Tuning a minibinder for an archaeal N-acetyltransferase

The target is an N-acetyltransferase from Archaea, or possibly one domain of it: MESFSGEKVTLRPPREEDCELLASLRNDLRTQGWNQRLPPTRTPEIIKEKLKELGKKPNTALLMIDTKEDGAVGYVDYSERPPRLGATIGISIGTEHWGKGYALEAIELLLEFLFEERGLQVVSGWTLSGNKRAVGAAKKLGFERSARVREGAMIGGRVHDTVLMDMIREEYFESRGKENGMKGGGR

The starting design is a 68-residue minibinder: PDYDLDEIEARVDKLIKKFNEEDEKKTMAELMKLLANPKVPQKDKNRILRMIWRLIFLYDLWKKFGLQ

The two are predicted to dock like this:
Amino acid sequence: MESFSGEKVTLRPPREEDCELLASLRNDLRTQGWNQRLPPTRTPEIIKEKLKELGKKPNTALLMIDTKEDGAVGYVDYSERPPRLGATIGISIGTEHWGKGYALEAIELLLEFLFEERGLQVVSGWTLSGNKRAVGAAKKLGFERSARVREGAMIGGRVHDTVLMDMIREEYFESRGKENGMKGGGR
Amino acid sequence: PDYDLDEIEARVDKLIKKFNEEDEKKTMAELMKLLANPKVPQKDKNRILRMIWRLIFLYDLWKKFGLQ
């Protein structure tokens, strides 16, 4: 997979040196934004092995959020289900890097890739209903709440309500003023 | 139309309140069949896609946490 760049953020494949950051993000429950795809492990070696497993799946990837100002600060991930129809996405950013617009830019770049290059019909993600930062960010990006499941998750011995946020292909293109479909008439 | 999306969505809403694996599989199969039908207009396909991802979300939560 190639890297994708915006104003502050580049999404790039993970490198071996990223495994320490990925492990630290996993060890900090505050950084768990959307869909937890990394194992509940705390060592770089286990992260390295899991990245090898992900690399074997053709419709799933994890990309580092690499920034001009702060270097690597987090990751995004996606899994197509089924392939070429839709994807579930996730994001995690270290708390010391919040408030700089990195999450919004990282997800926007991922949406461009998934809708425009992969041609998907729907992109979705879930989080805890009480995670107002994640829900607010999703709404700013144009996601809609599609479902709320009371007591849908257990984390740290506590039950939590969960919310599904999704975006349909038509909504993505309309909200961004882009032409849906590159068939015959586009550039 | 030969289908009733309001009725299907009501079944999805019931599954959201109380998950049932057999009913989820039946409803998912019905939604996938409608999605593949070329006579279903895109507006309805968009609504079907949302319901499919609601079921994927429910199944993933149930498999991971088993709370319902």
């Amino acid at each position: 997979m190639e890297s994708f760049s915006g104003e502050k953020v580049t999404l790039r494949p993970p490198r071996e040196e990223d495994c320490e950051l990925l492990a630290s993000l996993r060890n900090d429950l505050r950084t768990q934004g959307w869909n937890q795809r990394l194992p509940p492990t705390r060592t770089p070696e286990i992260i390295k092995e899991k990245l090898k497993e992900l690399g074997k799946k053709p419709n799933t990837a994890l990309l580092m959020i690499d920034t001009k100002e702060d270097g690597a600060v987090g990751y995004v991930d996606y899994s197509e289900r089924p392939p070429r129809l839709g994807a579930t996405i996730g994001i995690s950013i270290g708390t010391e890097h919040w408030g700089k617009g990195y999450a919004l830019e990282a997800i926007e770049l991922l949406l461009e890739f998934l809708f425009e290059e992969r041609g998907l019909q729907v992109v979705s993600g879930w989080t805890l209903s009480g995670n107002k930062r994640a829900v607010g960010a999703a709404k700013k990006l144009g996601f809609e709440r599609s479902a709320r499941v009371r007591e849908g998750a257990m984390i740290g011995g506590r039950v939590h309500d969960t919310v599904l946020m999704d975006m349909i292909r038509e909504e993505y293109f309309e909200s961004r003023g882009k032409e849906n479909g590159m068939k015959g008439g586009g550039r | 139309p030969d289908y009733d999306l309001d009725e299907i969505e009501a079944r999805v809403d019931k599954l959201i309140k109380k998950f049932n694996e057999e009913d989820e599989k039946k409803t998912m199969a019905e939604l996938m069949k409608l999605l593949a039908n070329p006579k279903v207009p895109q507006k309805d396909k968009n609504r079907i896609l949302r319901m499919i991802w609601r079921l994927i979300f429910l199944y993933d939560l149930w498999k991971k946490f088993g709370l319902q």

The site consists mostly of β-strands, with the binder's third helix lying against them. Binder Phe57, Leu61 and Phe65 cover a largely hydrophobic patch around target Trp126, and binder Leu49 and Trp53 rest by target Leu85. Among the polar contacts, binder Arg50 pairs with acidic side chains, Arg54 with target Ser146, and Asp60 with target Arg81.

All structures and outcomes here are computed predictions, not measurements. Each trial modifies the incumbent, the best design so far, and is compared with it.

1. Assume I16L is introduced: is binding predicted to drop? No, it is predicted to rise, and Leu16 is carried forward. In the first helix, Ile16 only grazes target Ala147, Arg148 and Val149, and leucine likewise just brushes Ala147 and Val149. Hydrogen bonds appear elsewhere, from binder Trp53 to target Ser124 and from binder Lys64 to the backbone of target Gln36, so the benefit may be indirect.

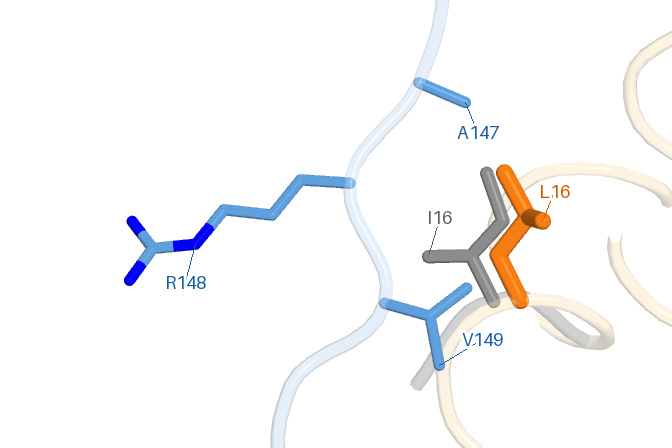
I16L, with the old side chain in gray, the new one in orange, and target Ala147, Arg148 and Val149 in blue. In every panel, a dashed line is a polar contact in that particular model; the text counts only contacts that most of the models share.

2. Are R54E, L61A and F65Y together likely to harm binding? Yes, they are predicted to be very harmful, and the incumbent stays. The variant has no reliable bound structure. Reversing the charge beside target Ser146 and altering two hydrophobic side chains on target Trp126 could each contribute.

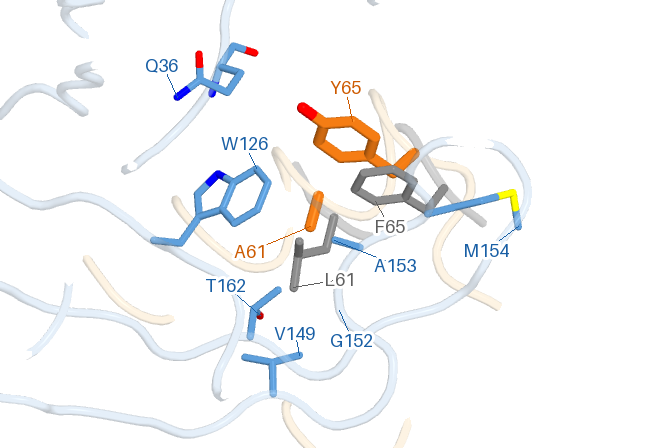
F65Y and L61A near target Trp126, Val149 and Met154.

3. Plainly, does Q42R help or harm binding? Neither, really: the prediction is about the same, and the substitution is not kept. Gln42 skims target Gln121 and Met182. Arginine comes near target Glu170 but forms no firm contact.

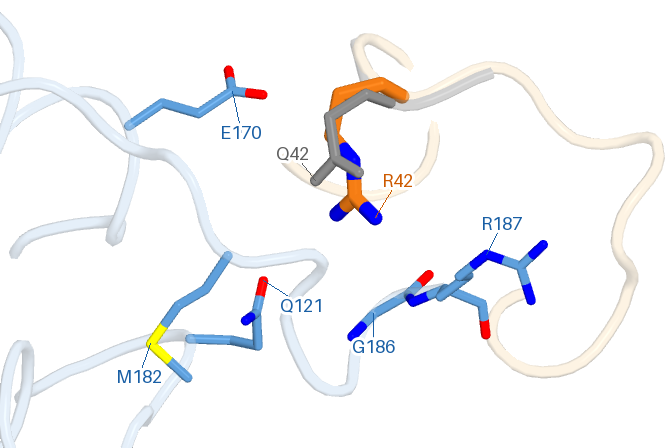
Q42R with target Gln121, Glu170 and Met182.

4. Would you expect R50V to destabilise the complex? Yes, it is predicted to be far less stable, so Arg50 stays. Arginine forms salt bridges with target Glu144, Asp166 and Glu171 and leans on Ile168, whereas the short, neutral valine hardly reaches Ser146 and Ile168. Leaving that acidic cluster without a partner probably explains much of the loss, and some packing on target Leu85 goes too.

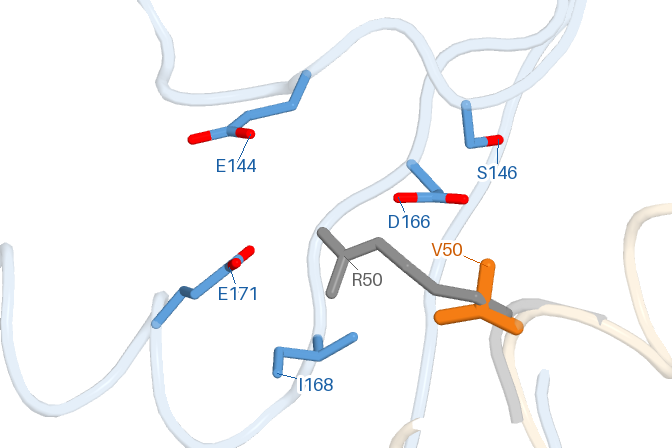
R50V with target Glu144, Asp166, Ile168 and Glu171.

5. What is the expected outcome of R54L relative to the incumbent? Binding is predicted to be severely impaired, and Arg54 remains. Arginine hydrogen-bonds to target Ser146, including its backbone, and lies against Ala147. A leucine side chain cannot make such bonds, a plausible cause, though the variant cannot be placed on the target with confidence.

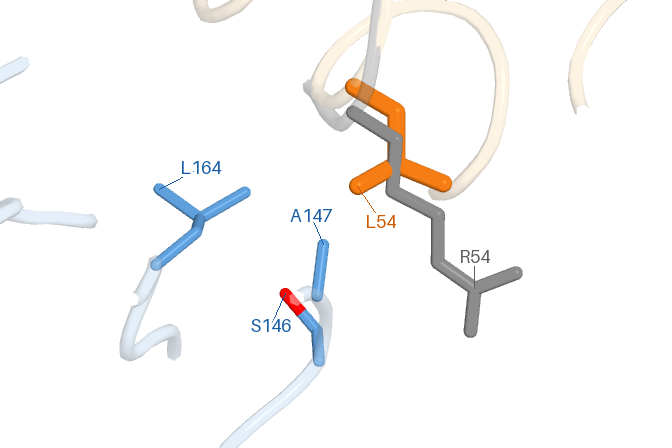
R54L beside target Ser146, Ala147 and Leu164.

6. Could you tell me whether I56Y improves affinity? Yes, predicted affinity improves, and Tyr56 joins the incumbent. Isoleucine scarcely meets target Arg81 and Thr88, while tyrosine settles against Arg81. Aromatic rings pair well with arginine, which may outweigh the loss of the hydrogen bonds gained in trial 1.

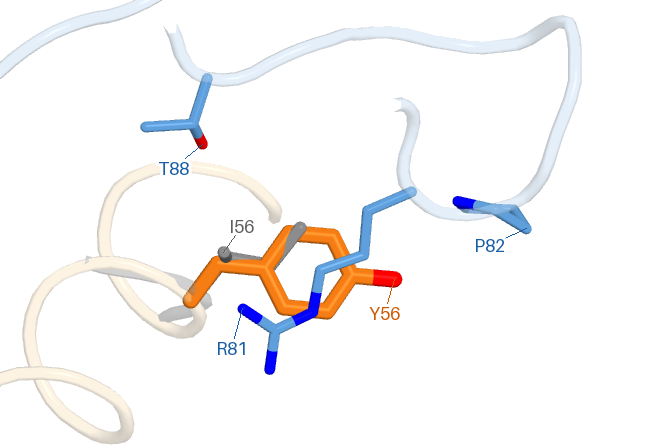
I56Y with target Arg81, Pro82 and Thr88.

7. Suppose Q42R is made with Tyr56 in place: is binding predicted to drop? No, it is predicted to stay level, and Gln42 is retained. Where glutamine grazes target Gln121, arginine rests against Glu170, and binder Leu67 picks up target Met154. These additions seem to count for little.

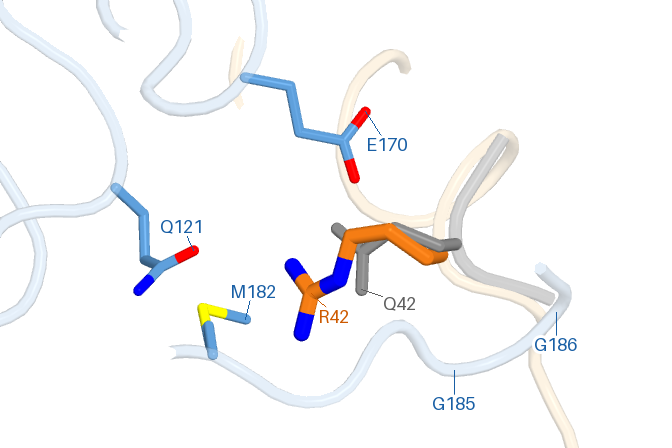
Q42R near target Gln121, Glu170 and Gly186.

8. Is the combination of R54Y, Y56V and F65Y likely to be harmful? Yes, predicted binding is far worse, and none is kept. No dependable complex emerges. The substitutions remove the arginine at target Ser146 and the ring at target Arg81, and add a hydroxyl to the ring by target Trp126, but their effects cannot be separated.

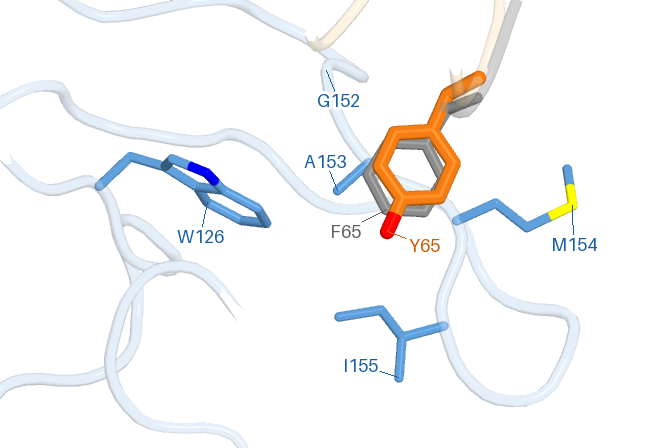
F65Y among target Trp126, Ala153, Met154 and Ile155.

9. Does R54K help or harm? Neither, by prediction, so the incumbent keeps Arg54. Lysine preserves the hydrogen bond to the backbone of target Ser146 and the contact with Ala147. Set beside the leucine result, this suggests the position suits a long, positively charged hydrogen-bond donor.

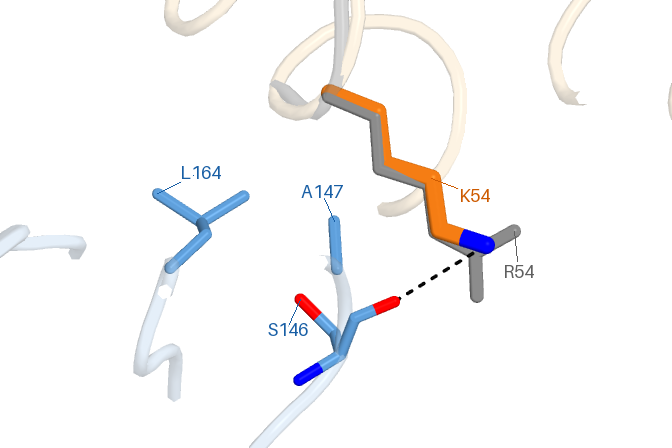
R54K beside target Ser146, Ala147 and Leu164.

10. Would you expect E24Q, Y56I and L61V to destabilise the complex? Yes, it is predicted to be less stable, and the incumbent stands. Binder position 24 has no lasting target contact either way. Ile56 gives up the close contact with target Arg81, and Val61 keeps target Trp126 and Gly152 but loses Val149 and Thr162. Either loss could matter.

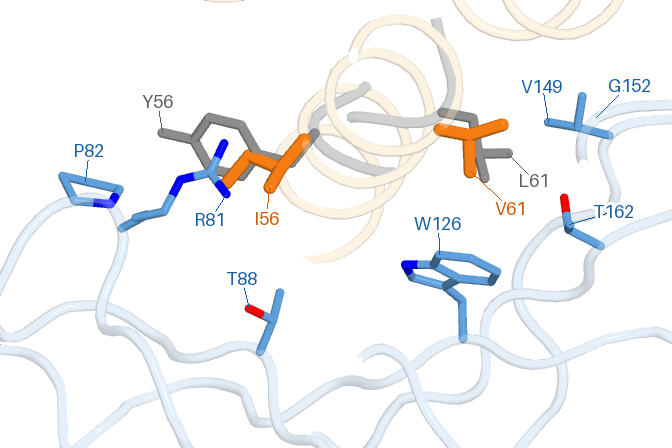
L61V and Y56I with target Arg81, Trp126, Val149 and Thr162.

11. How is L61K expected to compare with the incumbent? Its modelled binding is greatly impaired, so Leu61 stays. Lysine still meets target Trp126 and Gly152 but not Val149 or Thr162, and binder Phe57 and Phe65 each lose some packing. A charge probably fits poorly in this hydrophobic cluster.

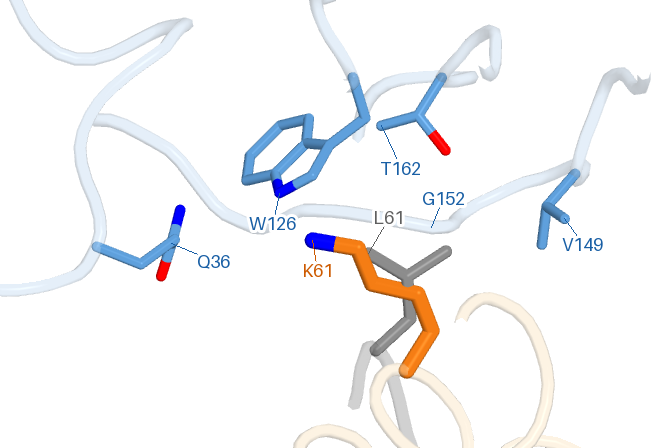
L61K with target Trp126, Val149, Gly152 and Thr162.

12. Can you say whether N46D, R50P and R54M improve affinity? No, predicted affinity drops steeply, and all are discarded. With no trustworthy bound structure, only general chemistry offers reasons. Aspartate puts a negative charge where Asn46 bonds to target Glu170, proline removes the Arg50 salt bridges and may distort the helix, and methionine cannot replace arginine's bonds to target Ser146.

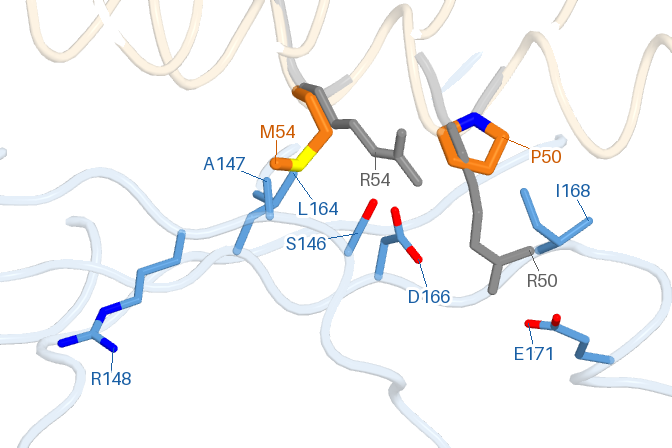
R50P and R54M, laid onto the earlier design's pose, with target Ser146, Asp166 and Glu171.

13. Assume L61A is made alone: is binding predicted to drop? Yes, it is predicted to drop sharply, and leucine is retained. Leu61 spans target Trp126, Val149, Gly152 and Thr162, while alanine only brushes Gly152. Binder Phe65 also loses its hold on Trp126, suggesting that leucine both fills space and supports its neighbour.

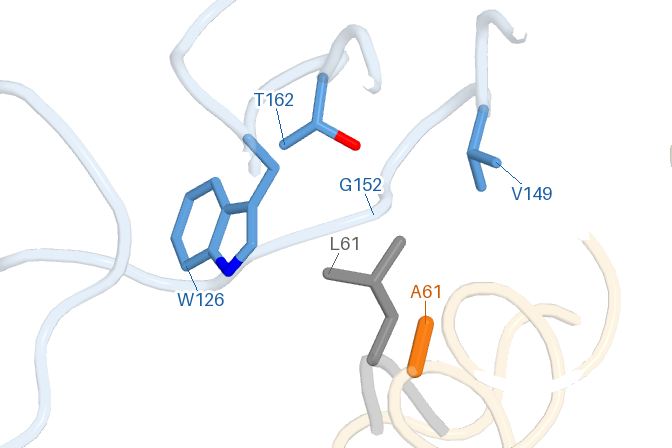
L61A with target Trp126, Val149, Gly152 and Thr162.

14. Is F57N likely to harm binding? Yes, the predicted harm is large, and Phe57 stays. Its ring lies against target Trp126, Ala147, Val149 and the strand from Thr162 to Leu164. The variant's placement is uncertain, but a small polar amide is presumably a poor match for this surface.

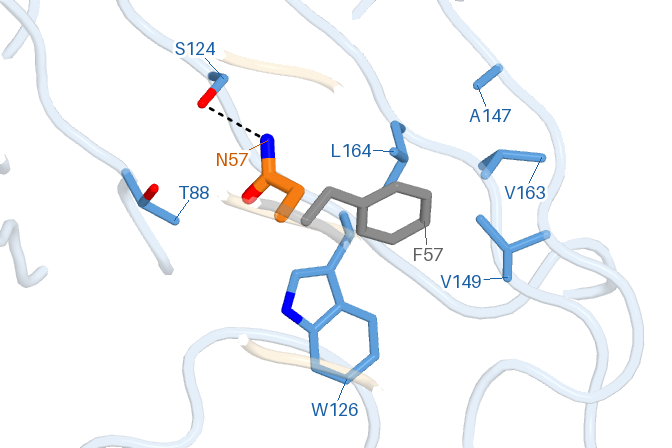
F57N among target Trp126, Ala147, Val149 and Leu164.

15. Taken together, do R11K, Q42R and W53M help or harm? They help predicted binding, and all three enter the incumbent. Binder position 11 makes no steady contact before or after. Arg42 replaces a glancing touch on target Gln121 with a salt bridge to Glu170. Met53 keeps tryptophan's contacts with target Gly86, Ala87 and Val122 while releasing Arg81, Thr88 and Ser124. Binder Met32 and Ile52 now reach target Pro82, and binder Arg54 reaches target Leu164, though Arg50 loses its bridge to target Glu144. The binder may be seating itself better, but no single substitution can take the credit.

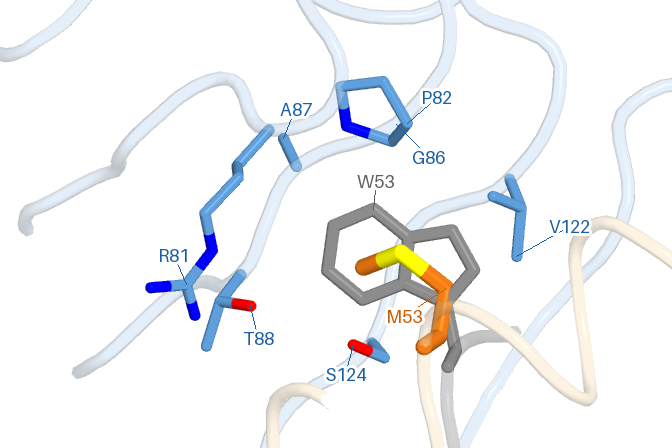
W53M with target Pro82, Gly86, Ala87 and Val122.

16. Would you expect F57M to destabilise the complex? No, predicted stability stays about the same, and Phe57 is kept. Methionine holds target Trp126 and Leu164 and trades the ring's other contacts for Ser124 and Gly125. Binder Leu61 loses some packing, and Arg54 loses its bond to the backbone of target Ser146 but now lies against that residue. Given the asparagine result, hydrophobic bulk seems to matter more here than aromaticity.

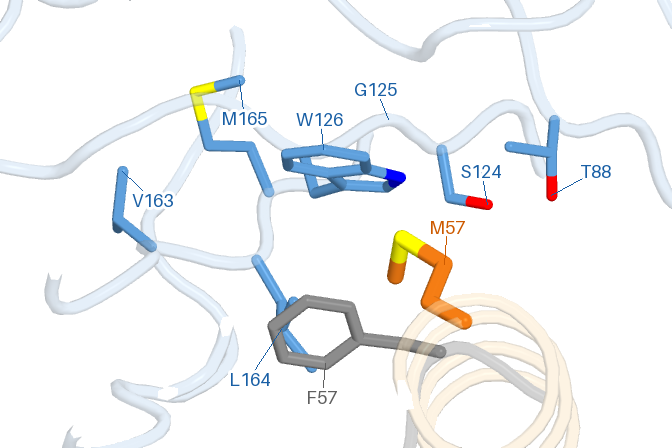
F57M with target Ser124, Gly125, Trp126 and Leu164.

17. What outcome is expected for R54F against the incumbent? Predicted binding is impaired, and Arg54 remains. Phenylalanine keeps target Ala147 and Leu164 and adds Val149, but makes no hydrogen bonds to Ser146, and binder Leu61 and Leu67 lose some contact. Extra packing apparently does not make up for arginine's charged, polar tip.

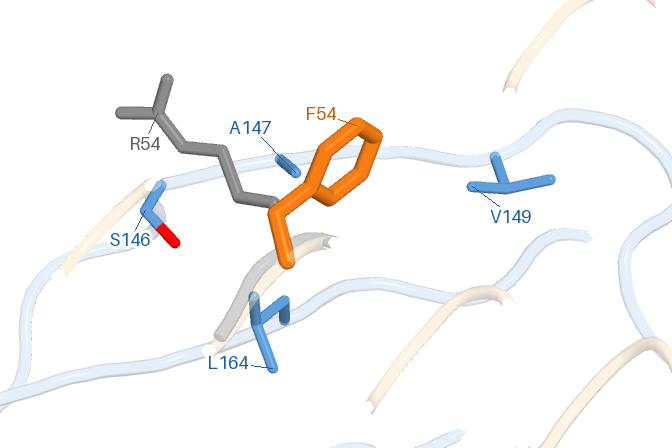
R54F beside target Ser146, Ala147, Val149 and Leu164.

The best design comes from trial 15 and carries R11K, I16L, Q42R, W53M and I56Y. Its interface is modelled with confidence, and it is predicted to bind far better than the start.

Its sequence is: PDYDLDEIEAKVDKLLKKFNEEDEKKTMAELMKLLANPKVPRKDKNRILRMIMRLYFLYDLWKKFGLQ

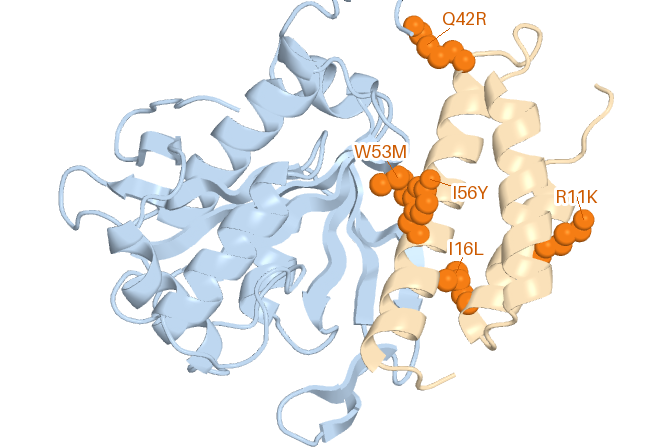
The final complex, with the target in pale blue, the binder in pale orange, and side chains that differ from the start as orange spheres.

For this target, the predictions favor an interface carried by the binder's third helix. Around target Trp126, they favor a large hydrophobic side chain at binder position 57, either phenylalanine or methionine, and leucine at 61. Binder Phe65 shares that patch but is never varied alone. They also favor arginine at 50, facing target Asp166, arginine or lysine at 54, beside target Ser146, and tyrosine at 56, against target Arg81. Binder Leu16 helps from the first helix, while Arg42 and Met53 show a predicted gain only as a group with Lys11.

The changes to avoid, by these predictions, are shrinking or charging position 61, putting a small polar residue at 57, and trading the positive side chains at 50 or 54 for hydrophobic ones.